# Nanobody variants against vaccinia virus glutaredoxin-1

Target, vaccinia virus glutaredoxin-1: MAEEFVQQRLANNKVTIFVKYTCPFCRNALDILNKFSFKRGAYEIVDIKEFKPENELRDYFEQITGGRTVPRIFFGKTSIGGYSDLLEIDNMDALGDILSSIGVLRTC

Starting nanobody, numbered sequentially along the chain: QLQLVESGGGLVQAGGSLRLSCTASGSPNMMGWFRQGPGKEREFVAVIFILEGDTYYVDSVKGRFTISRDNAKNTLYLQMNSLKSEDTAVYYCAAIDDSNPSGHYWGKGTRVTVSS

The two are predicted to dock like this:
Amino acid sequence: MAEEFVQQRLANNKVTIFVKYTCPFCRNALDILNKFSFKRGAYEIVDIKEFKPENELRDYFEQITGGRTVPRIFFGKTSIGGYSDLLEIDNMDALGDILSSIGVLRTC
Amino acid sequence: QLQLVESGGGLVQAGGSLRLSCTASGSPNMMGWFRQGPGKEREFVAVIFILEGDTYYVDSVKGRFTISRDNAKNTLYLQMNSLKSEDTAVYYCAAIDDSNPSGHYWGKGTRVTVSS
């Protein structure tokens, strides 16, 4: 079930990003997130090829987040949306502070 | 174009309280508050994700500031309690509009001065 596939990967002190590696927006989102040093177990990249049928997963994303595209990005259990949302948060210089607020970053 | 209009700034004694308001002209998916103190870069204060209602704060304001939104009035609030002189800044309302292409938007700012 798409709900189970997604929800079991979400956790309050964790960043989870659902990707398709052939997607340039997914790679760009990973480049942004790779600027940060995450605590062990606090960052998970999920390849959506692990779920079939793909459209059922995308329909679930649309239901819970309002968007069906990848990347699909969660800070804890909060959906922040996709690549463009992540980029705007980063451009506002808020990304580090939000990630720190969640407790997912190493201090050094 | 999403427009943001702040109000509620002013002069307040340390330990006091102030509530900032921001009215948005559209339906952003994220709204927040930033501030710029004298001689400092603009810094993140608080954010609310509109769909889920989840909130996050910079550590220095946790427990003192509360971000909230009135959906019926399309208005963002920042309740600031136990104010310190370090909170003196111009406070900016901010939003992310998830249109295609996405953009972020700033209000004009409202000045908060905390006197000792």
């Amino acid at each position: 079930m798409a709900e189970e596939f997604v929800q079991q990967r979400l956790a309050n002190n964790k960043v989870t990003i659902f990707v398709k590696y052939t997607c340039p927006f997914c790679r760009n989102a990973l480049d942004i997130l790779n600027k940060f040093s995450f605590k062990r177990g606090a960052y998970e990249i999920v390849d959506i090829k692990e779920f079939k049928p793909e459209n059922e997963l995308r329909d679930y994303f649309e239901q819970i987040t309002g968007g069906r595209t990848v990347p699909r990005i969660f800070f804890g259990k909060t959906s922040i949306g996709g690549y463009s949302d992540l980029l705007e948060i980063d451009n506002m210089d808020a990304l580090g502070d939000i990630l720190s607020s969640i407790g997912v970053l190493r201090t050094c | 174009q999403l427009q943001l209009v702040e109000s509620g700034g002013g002069l307040v004694q340390a330990g006091g309280s102030l509530r900032l308001s921001c009215t948005a002209s559209g339906s952003p998916n994220m709204m927040g508050w930033f501030r710029q103190g004298p001689g400092k870069e603009r810094e993140f204060v608080a954010v609310i994700f509109i769909l889920e209602g989840d909130t996050y704060y910079v550590d220095s304001v946790k427990g003192r500031f509360t971000i909230s939104r009135d959906n019926a009035k399309n208005t963002l609030y920042l309740q600031m309690n136990s104010l310190k002189s370090e909170d003196t800044a111009v406070y900016y309302c901010a939003a992310i509009d998830d249109s295609n292409p996405s953009g972020h938007y700033w209000g004009k700012g409202t000045r908060v001065t905390v006197s000792s």

Every structure and binding outcome here comes from prediction, not measurement.

## The surface around target Thr65 and Thr78

What does L51R do to the starting nanobody?

Computed binding goes up, and this variant becomes the parent sequence. Binder Leu51 rests against target Thr65, at the end of a helix. Arginine keeps that contact and adds a hydrogen bond to the backbone of target Gln63, probably helped by its reach and polar tip.

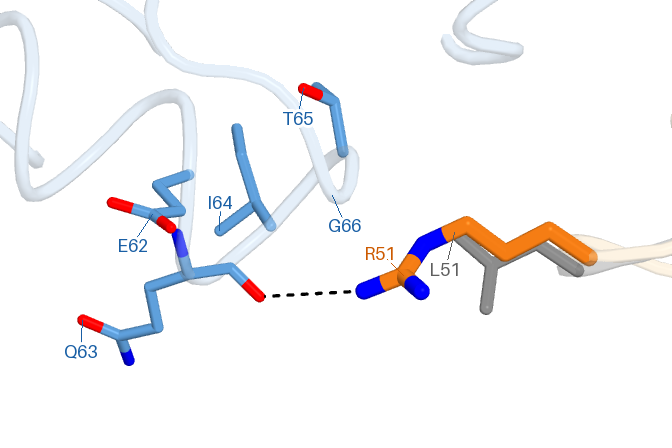
L51R, with the old side chain gray, the new one orange and target Glu62 through Gly66 blue. Each close-up shows one of several predicted models, with close polar atoms joined by dashes; only those that persist from model to model count as bonds in the text.

How does a larger ring, F49W, fare?

It scores far below the parent sequence and is dropped. Either ring lies against target Thr78, Ile80 and Ile89, although with tryptophan, binder Met30 and Ile96 lose touch with Ile89. These shifts do not clearly explain so large a fall.

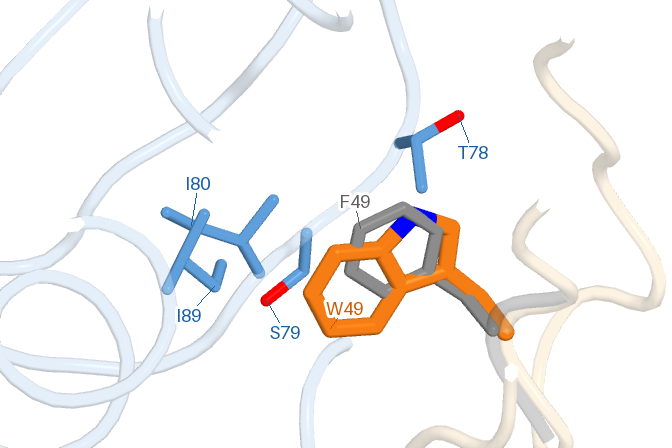
F49W beside target Thr78, Ile80 and Ile89.

What follows from Y56Q?

The mutation is computed to be strongly unfavorable. Binder Tyr56 hydrogen-bonds to target Thr78 and leans on target Ile102, whereas the glutamine variant cannot be placed reliably. Glutamine can also form hydrogen bonds, so the ring's shape and reach may be what matters.

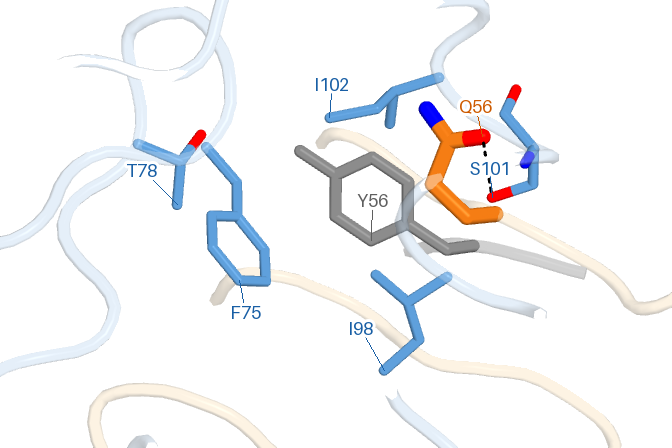
Y56Q near target Phe75, Thr78 and Ile102.

## The helix bearing target Glu88

How does E52T/I96Y/S102R/G103W compare with the parent sequence?

It is far less likely to bind, by the model. In the parent sequence, Glu52 touches target Thr78 and Ser79, Ile96 sits against target Glu88, Ile89 and Met92, and binder Ser102 and Gly103 graze that helix. The variant has no dependable pose. Crowding is plausible, but no single mutation can be blamed.

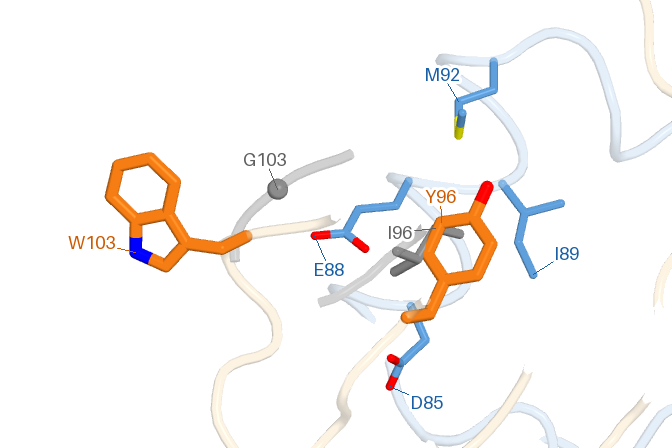
I96Y/G103W facing target Asp85, Glu88, Ile89 and Met92.

What is the effect of H104Y?

Computed binding goes down sharply. Binder His104 hydrogen-bonds to target Glu88 through both backbone and side chain. Tyrosine still touches target Glu88 and Met92 but loses those bonds, suggesting that the larger ring sits poorly here.

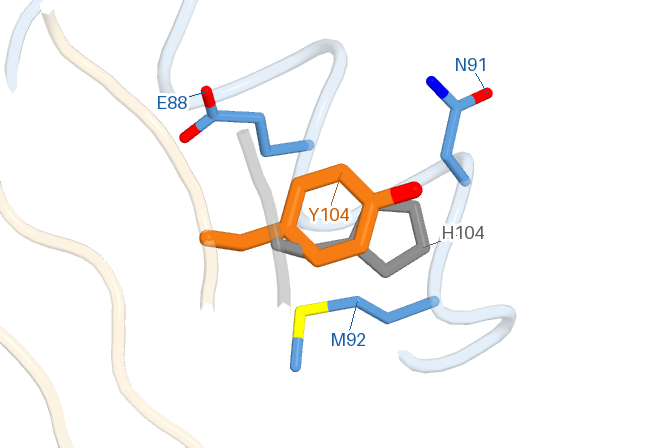
H104Y beside target Glu88, Asn91 and Met92.

And H104S, at the same position?

Serine is predicted to boost binding and joins Arg51 in the parent sequence. It preserves histidine's contacts, while binder Ser102 gains hydrogen bonds to target Ser84 and Asp85, and the backbone of binder Tyr57 bonds to target Ser101. Binder Asp98 also no longer lies near the like-charged target Asp85. A smaller residue may let the binder loop settle more comfortably.

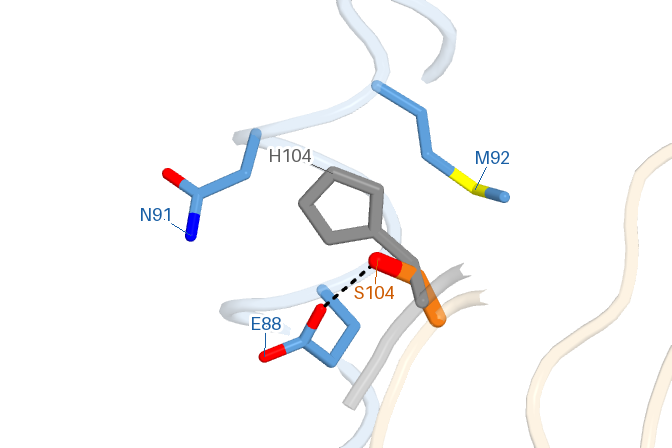
H104S beside target Glu88, Asn91 and Met92.

## The target's Thr78 strand and neighboring helices

Where does E52D/D54E/P101V/S102A rank?

It scores below the parent sequence. Binder positions 52 and 54 lose their hydrogen bonds to target Ser79 and Thr78 respectively, though Asp52 now bonds to Thr78. Binder Ala102 gives up the bonds to target Ser84 and Asp85. This round cannot separate those costs.

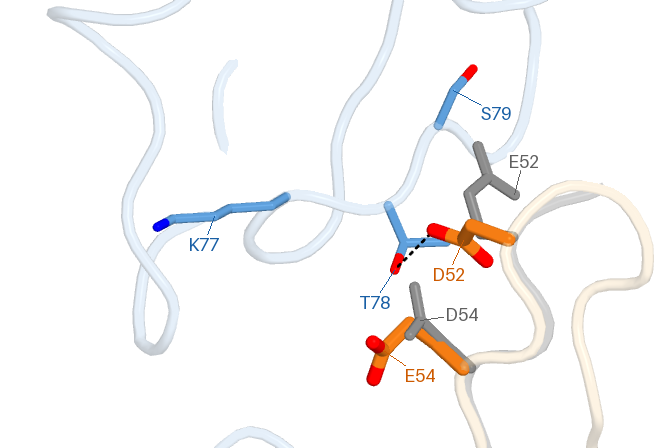
E52D/D54E along target Lys77, Thr78 and Ser79.

What does P101V do alone?

It is predicted to diminish binding. Binder Pro101 only brushes target Ser84, and valine makes no lasting contact. Neighboring binder Ser102 loses hydrogen bonds to Ser84, so proline's rigidity may help position the loop in this sequence.

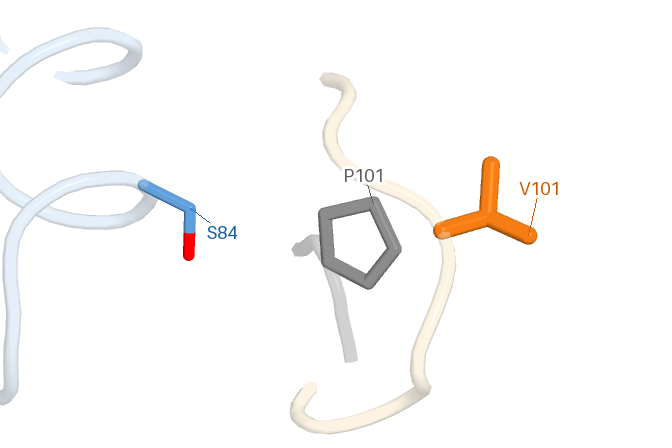
P101V near target Ser84.

How does the model treat R51L/E52D/N100P/S102A?

Computed binding is about unchanged, and the parent sequence stays. Binder Leu51 loses arginine's hydrogen bond to the target Thr65 backbone, and Ala102 loses serine's bonds to target Ser84 and Asp85. Binder Asp52 still bonds to target Ser79, while position 100 has no stable contact either way. The contacts do not reveal what offsets the losses.

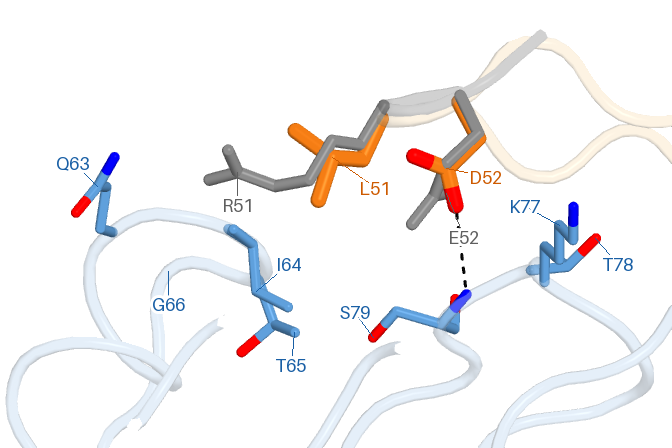
R51L/E52D with target Gln63 through Gly66 and Lys77 through Ser79.

What does F49W do with Ser104 in the binder?

It scores about level with the parent sequence and is not kept. Tryptophan again covers target Thr78, Ile80 and Ile89, as phenylalanine does, but this time binder Ile96 stays on Ile89. The same mutation was very costly alongside binder His104, so its effect depends on the surrounding sequence.

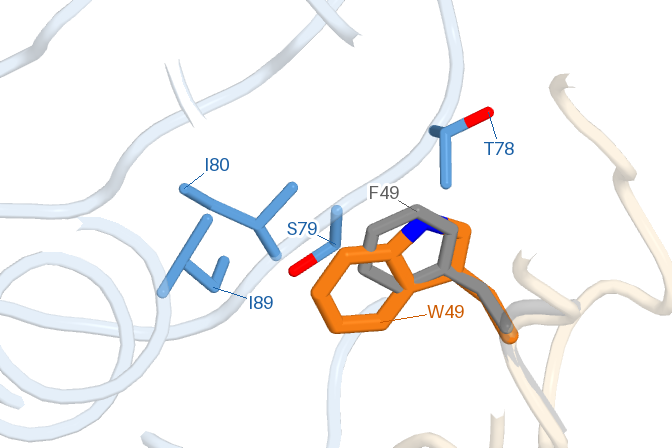
F49W beside target Thr78, Ile80 and Ile89.

What happens with an aromatic replacement, I96F?

The variant is much less likely to bind, by the model. Binder Ile96 nestles against target Glu88, Ile89 and Met92, but phenylalanine yields no trustworthy arrangement. Together with the round containing I96Y, this suggests that the patch suits a branched aliphatic group better than a ring.

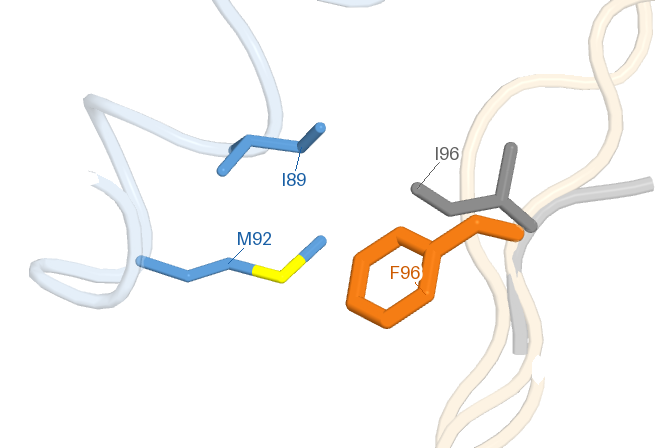
I96F near target Ile89 and Met92, with the old binder laid onto the new pose.

How does R51L fare by itself?

The reversal is computed to be unfavorable. Binder Arg51 touches target Thr65 and hydrogen-bonds to its backbone, while leucine holds no consistent contact. This agrees with the first round, although the level result for R51L/E52D/N100P/S102A shows that other mutations can mask the cost.

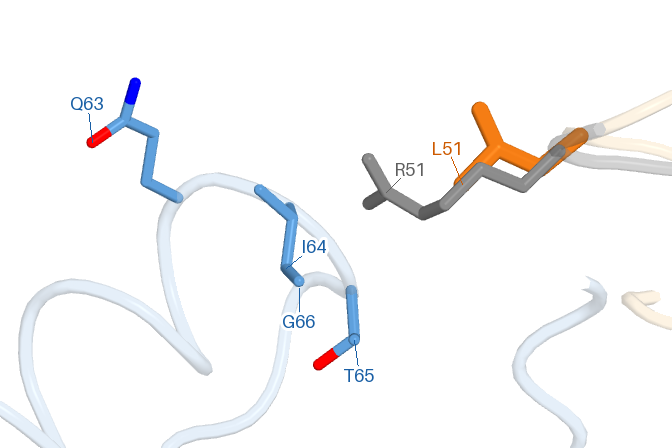
R51L beside target Gln63 through Gly66.

What comes of S102L?

Computed binding goes down. Binder Leu102 lies against target Ser84 and Glu88 but lacks serine's hydrogen bonds to target Ser84 and Asp85, including the one from its own backbone. Binder Ser104 also loses contacts with Glu88, so the added bulk may displace the loop.

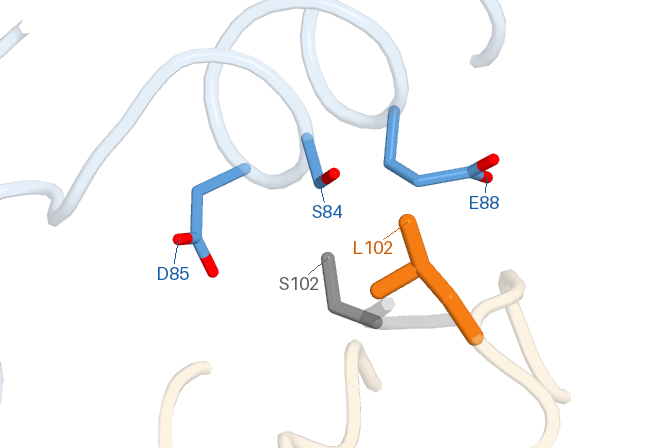
S102L facing target Ser84, Asp85 and Glu88.

What is the combined effect of P28V/F49W/E52D/P101V?

It scores slightly above the parent sequence and replaces it. Binder Trp49 keeps phenylalanine's partners, and Asp52 keeps the hydrogen bond to the target Ser79 backbone. Like the prolines they replace, Val28 makes no lasting contact and Val101 only skims target Ser84. Binder Asn29 gains hydrogen bonds to target Asp85 and the backbone of target Ile80. Removing the adjacent proline might help, but no variant isolates P28V.

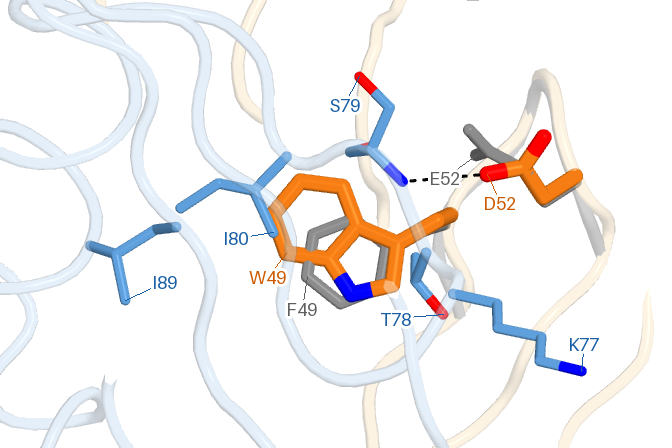
F49W/E52D with target Lys77 through Ile80 and Ile89.

## The polar face at target Ser84, Asp85 and Glu88

How does this parent sequence respond to S102A?

Predicted binding hardly moves, and serine stays. Binder Ala102 loses the hydroxyl's hydrogen bonds but retains the backbone bond to target Ser84 and fits against target Ser84 and Asp85. A new backbone bond from binder Asn100 to Ser84 may compensate. Set beside leucine's result, this suggests that small size matters more than the hydroxyl.

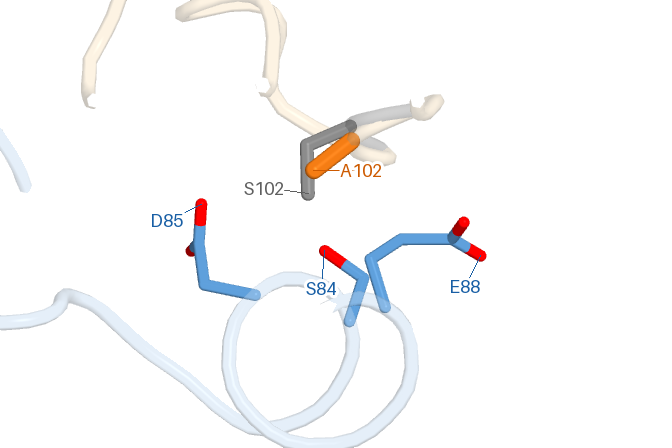
S102A facing target Ser84, Asp85 and Glu88.

What does a positive charge, S104K, bring?

It is predicted to diminish binding greatly. Binder Ser104 hydrogen-bonds to target Glu88 through backbone and side chain, whereas the lysine variant has no reliable placement. Lysine could in principle pair with glutamate, but, like tyrosine, it may be too large for this close approach.

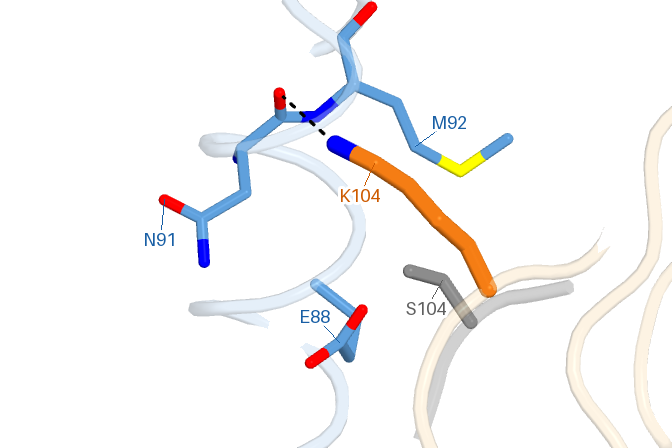
S104K beside target Glu88, Asn91 and Met92.

Where does R51N/V101T/S102R/S104K stand?

It scores far below the parent sequence, and the model finds no convincing complex. The mutations replace binder Arg51, which bonds to the backbone of target Gln63 and Ile64, and both serines facing the acidic helix. S104K alone was strongly unfavorable and could account for the result, leaving the other effects unknown.

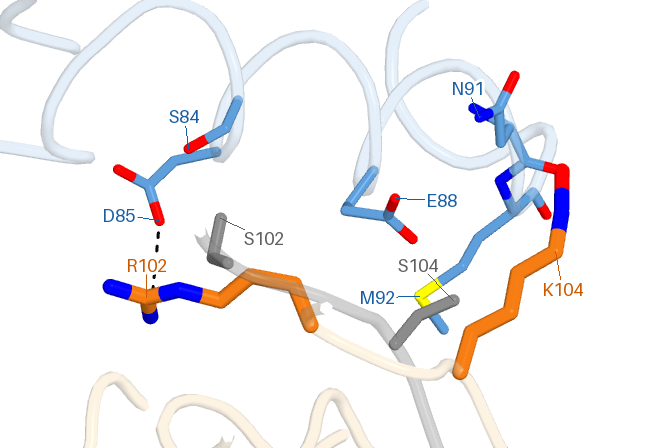
S102R/S104K along target Ser84, Asp85, Glu88 and Met92.

## The whole interface

The best design carries P28V/F49W/L51R/E52D/P101V/H104S and scores far above the start, with a confidently predicted interface.

Its sequence is: QLQLVESGGGLVQAGGSLRLSCTASGSVNMMGWFRQGPGKEREFVAVIWIRDGDTYYVDSVKGRFTISRDNAKNTLYLQMNSLKSEDTAVYYCAAIDDSNVSGSYWGKGTRVTVSS

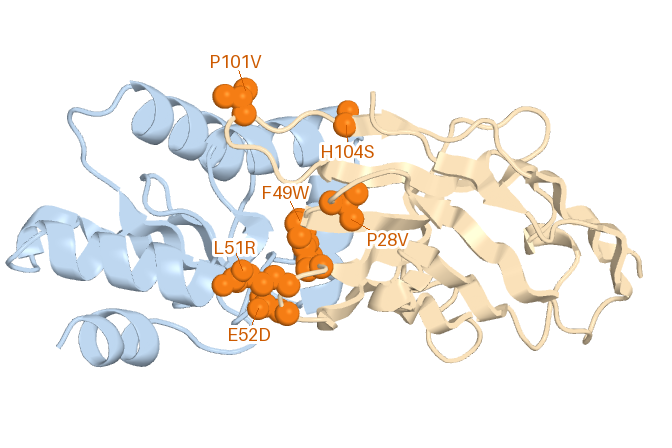
The final complex, with the target pale blue, the binder pale orange and side chains that differ from the start as orange spheres.

The predictions favor a hydrophobic center with hydrogen bonds around it. An aromatic residue at binder position 49 covers target Thr78, Ile80 and Ile89, with tryptophan tolerated only in some sequences. Binder Ile96 meets target Ile89 and Met92, and binder Tyr56 supplies both a ring and a hydroxyl at target Thr78. Binder Met30, Phe34, Phe44, Val47 and Trp106 together cover target Met92, Ala94 and Ile98, though no round tests them.

Around this center, the model prefers arginine at binder position 51, reaching the target backbone from Gln63 to Thr65. Binder Asn29, Asp52 and Asp54 add hydrogen bonds along the Thr78 strand, whose individual value is untested. Facing target Ser84, Asp85 and Glu88, small binder residues do best: serine or alanine at 102 and serine at 104.

The predictions argue against glutamine at binder position 56, a ring at 96, leucine at 102, and tyrosine or lysine at 104. Along the target's acidic helix, a close fit appears to count for more than an opposite charge.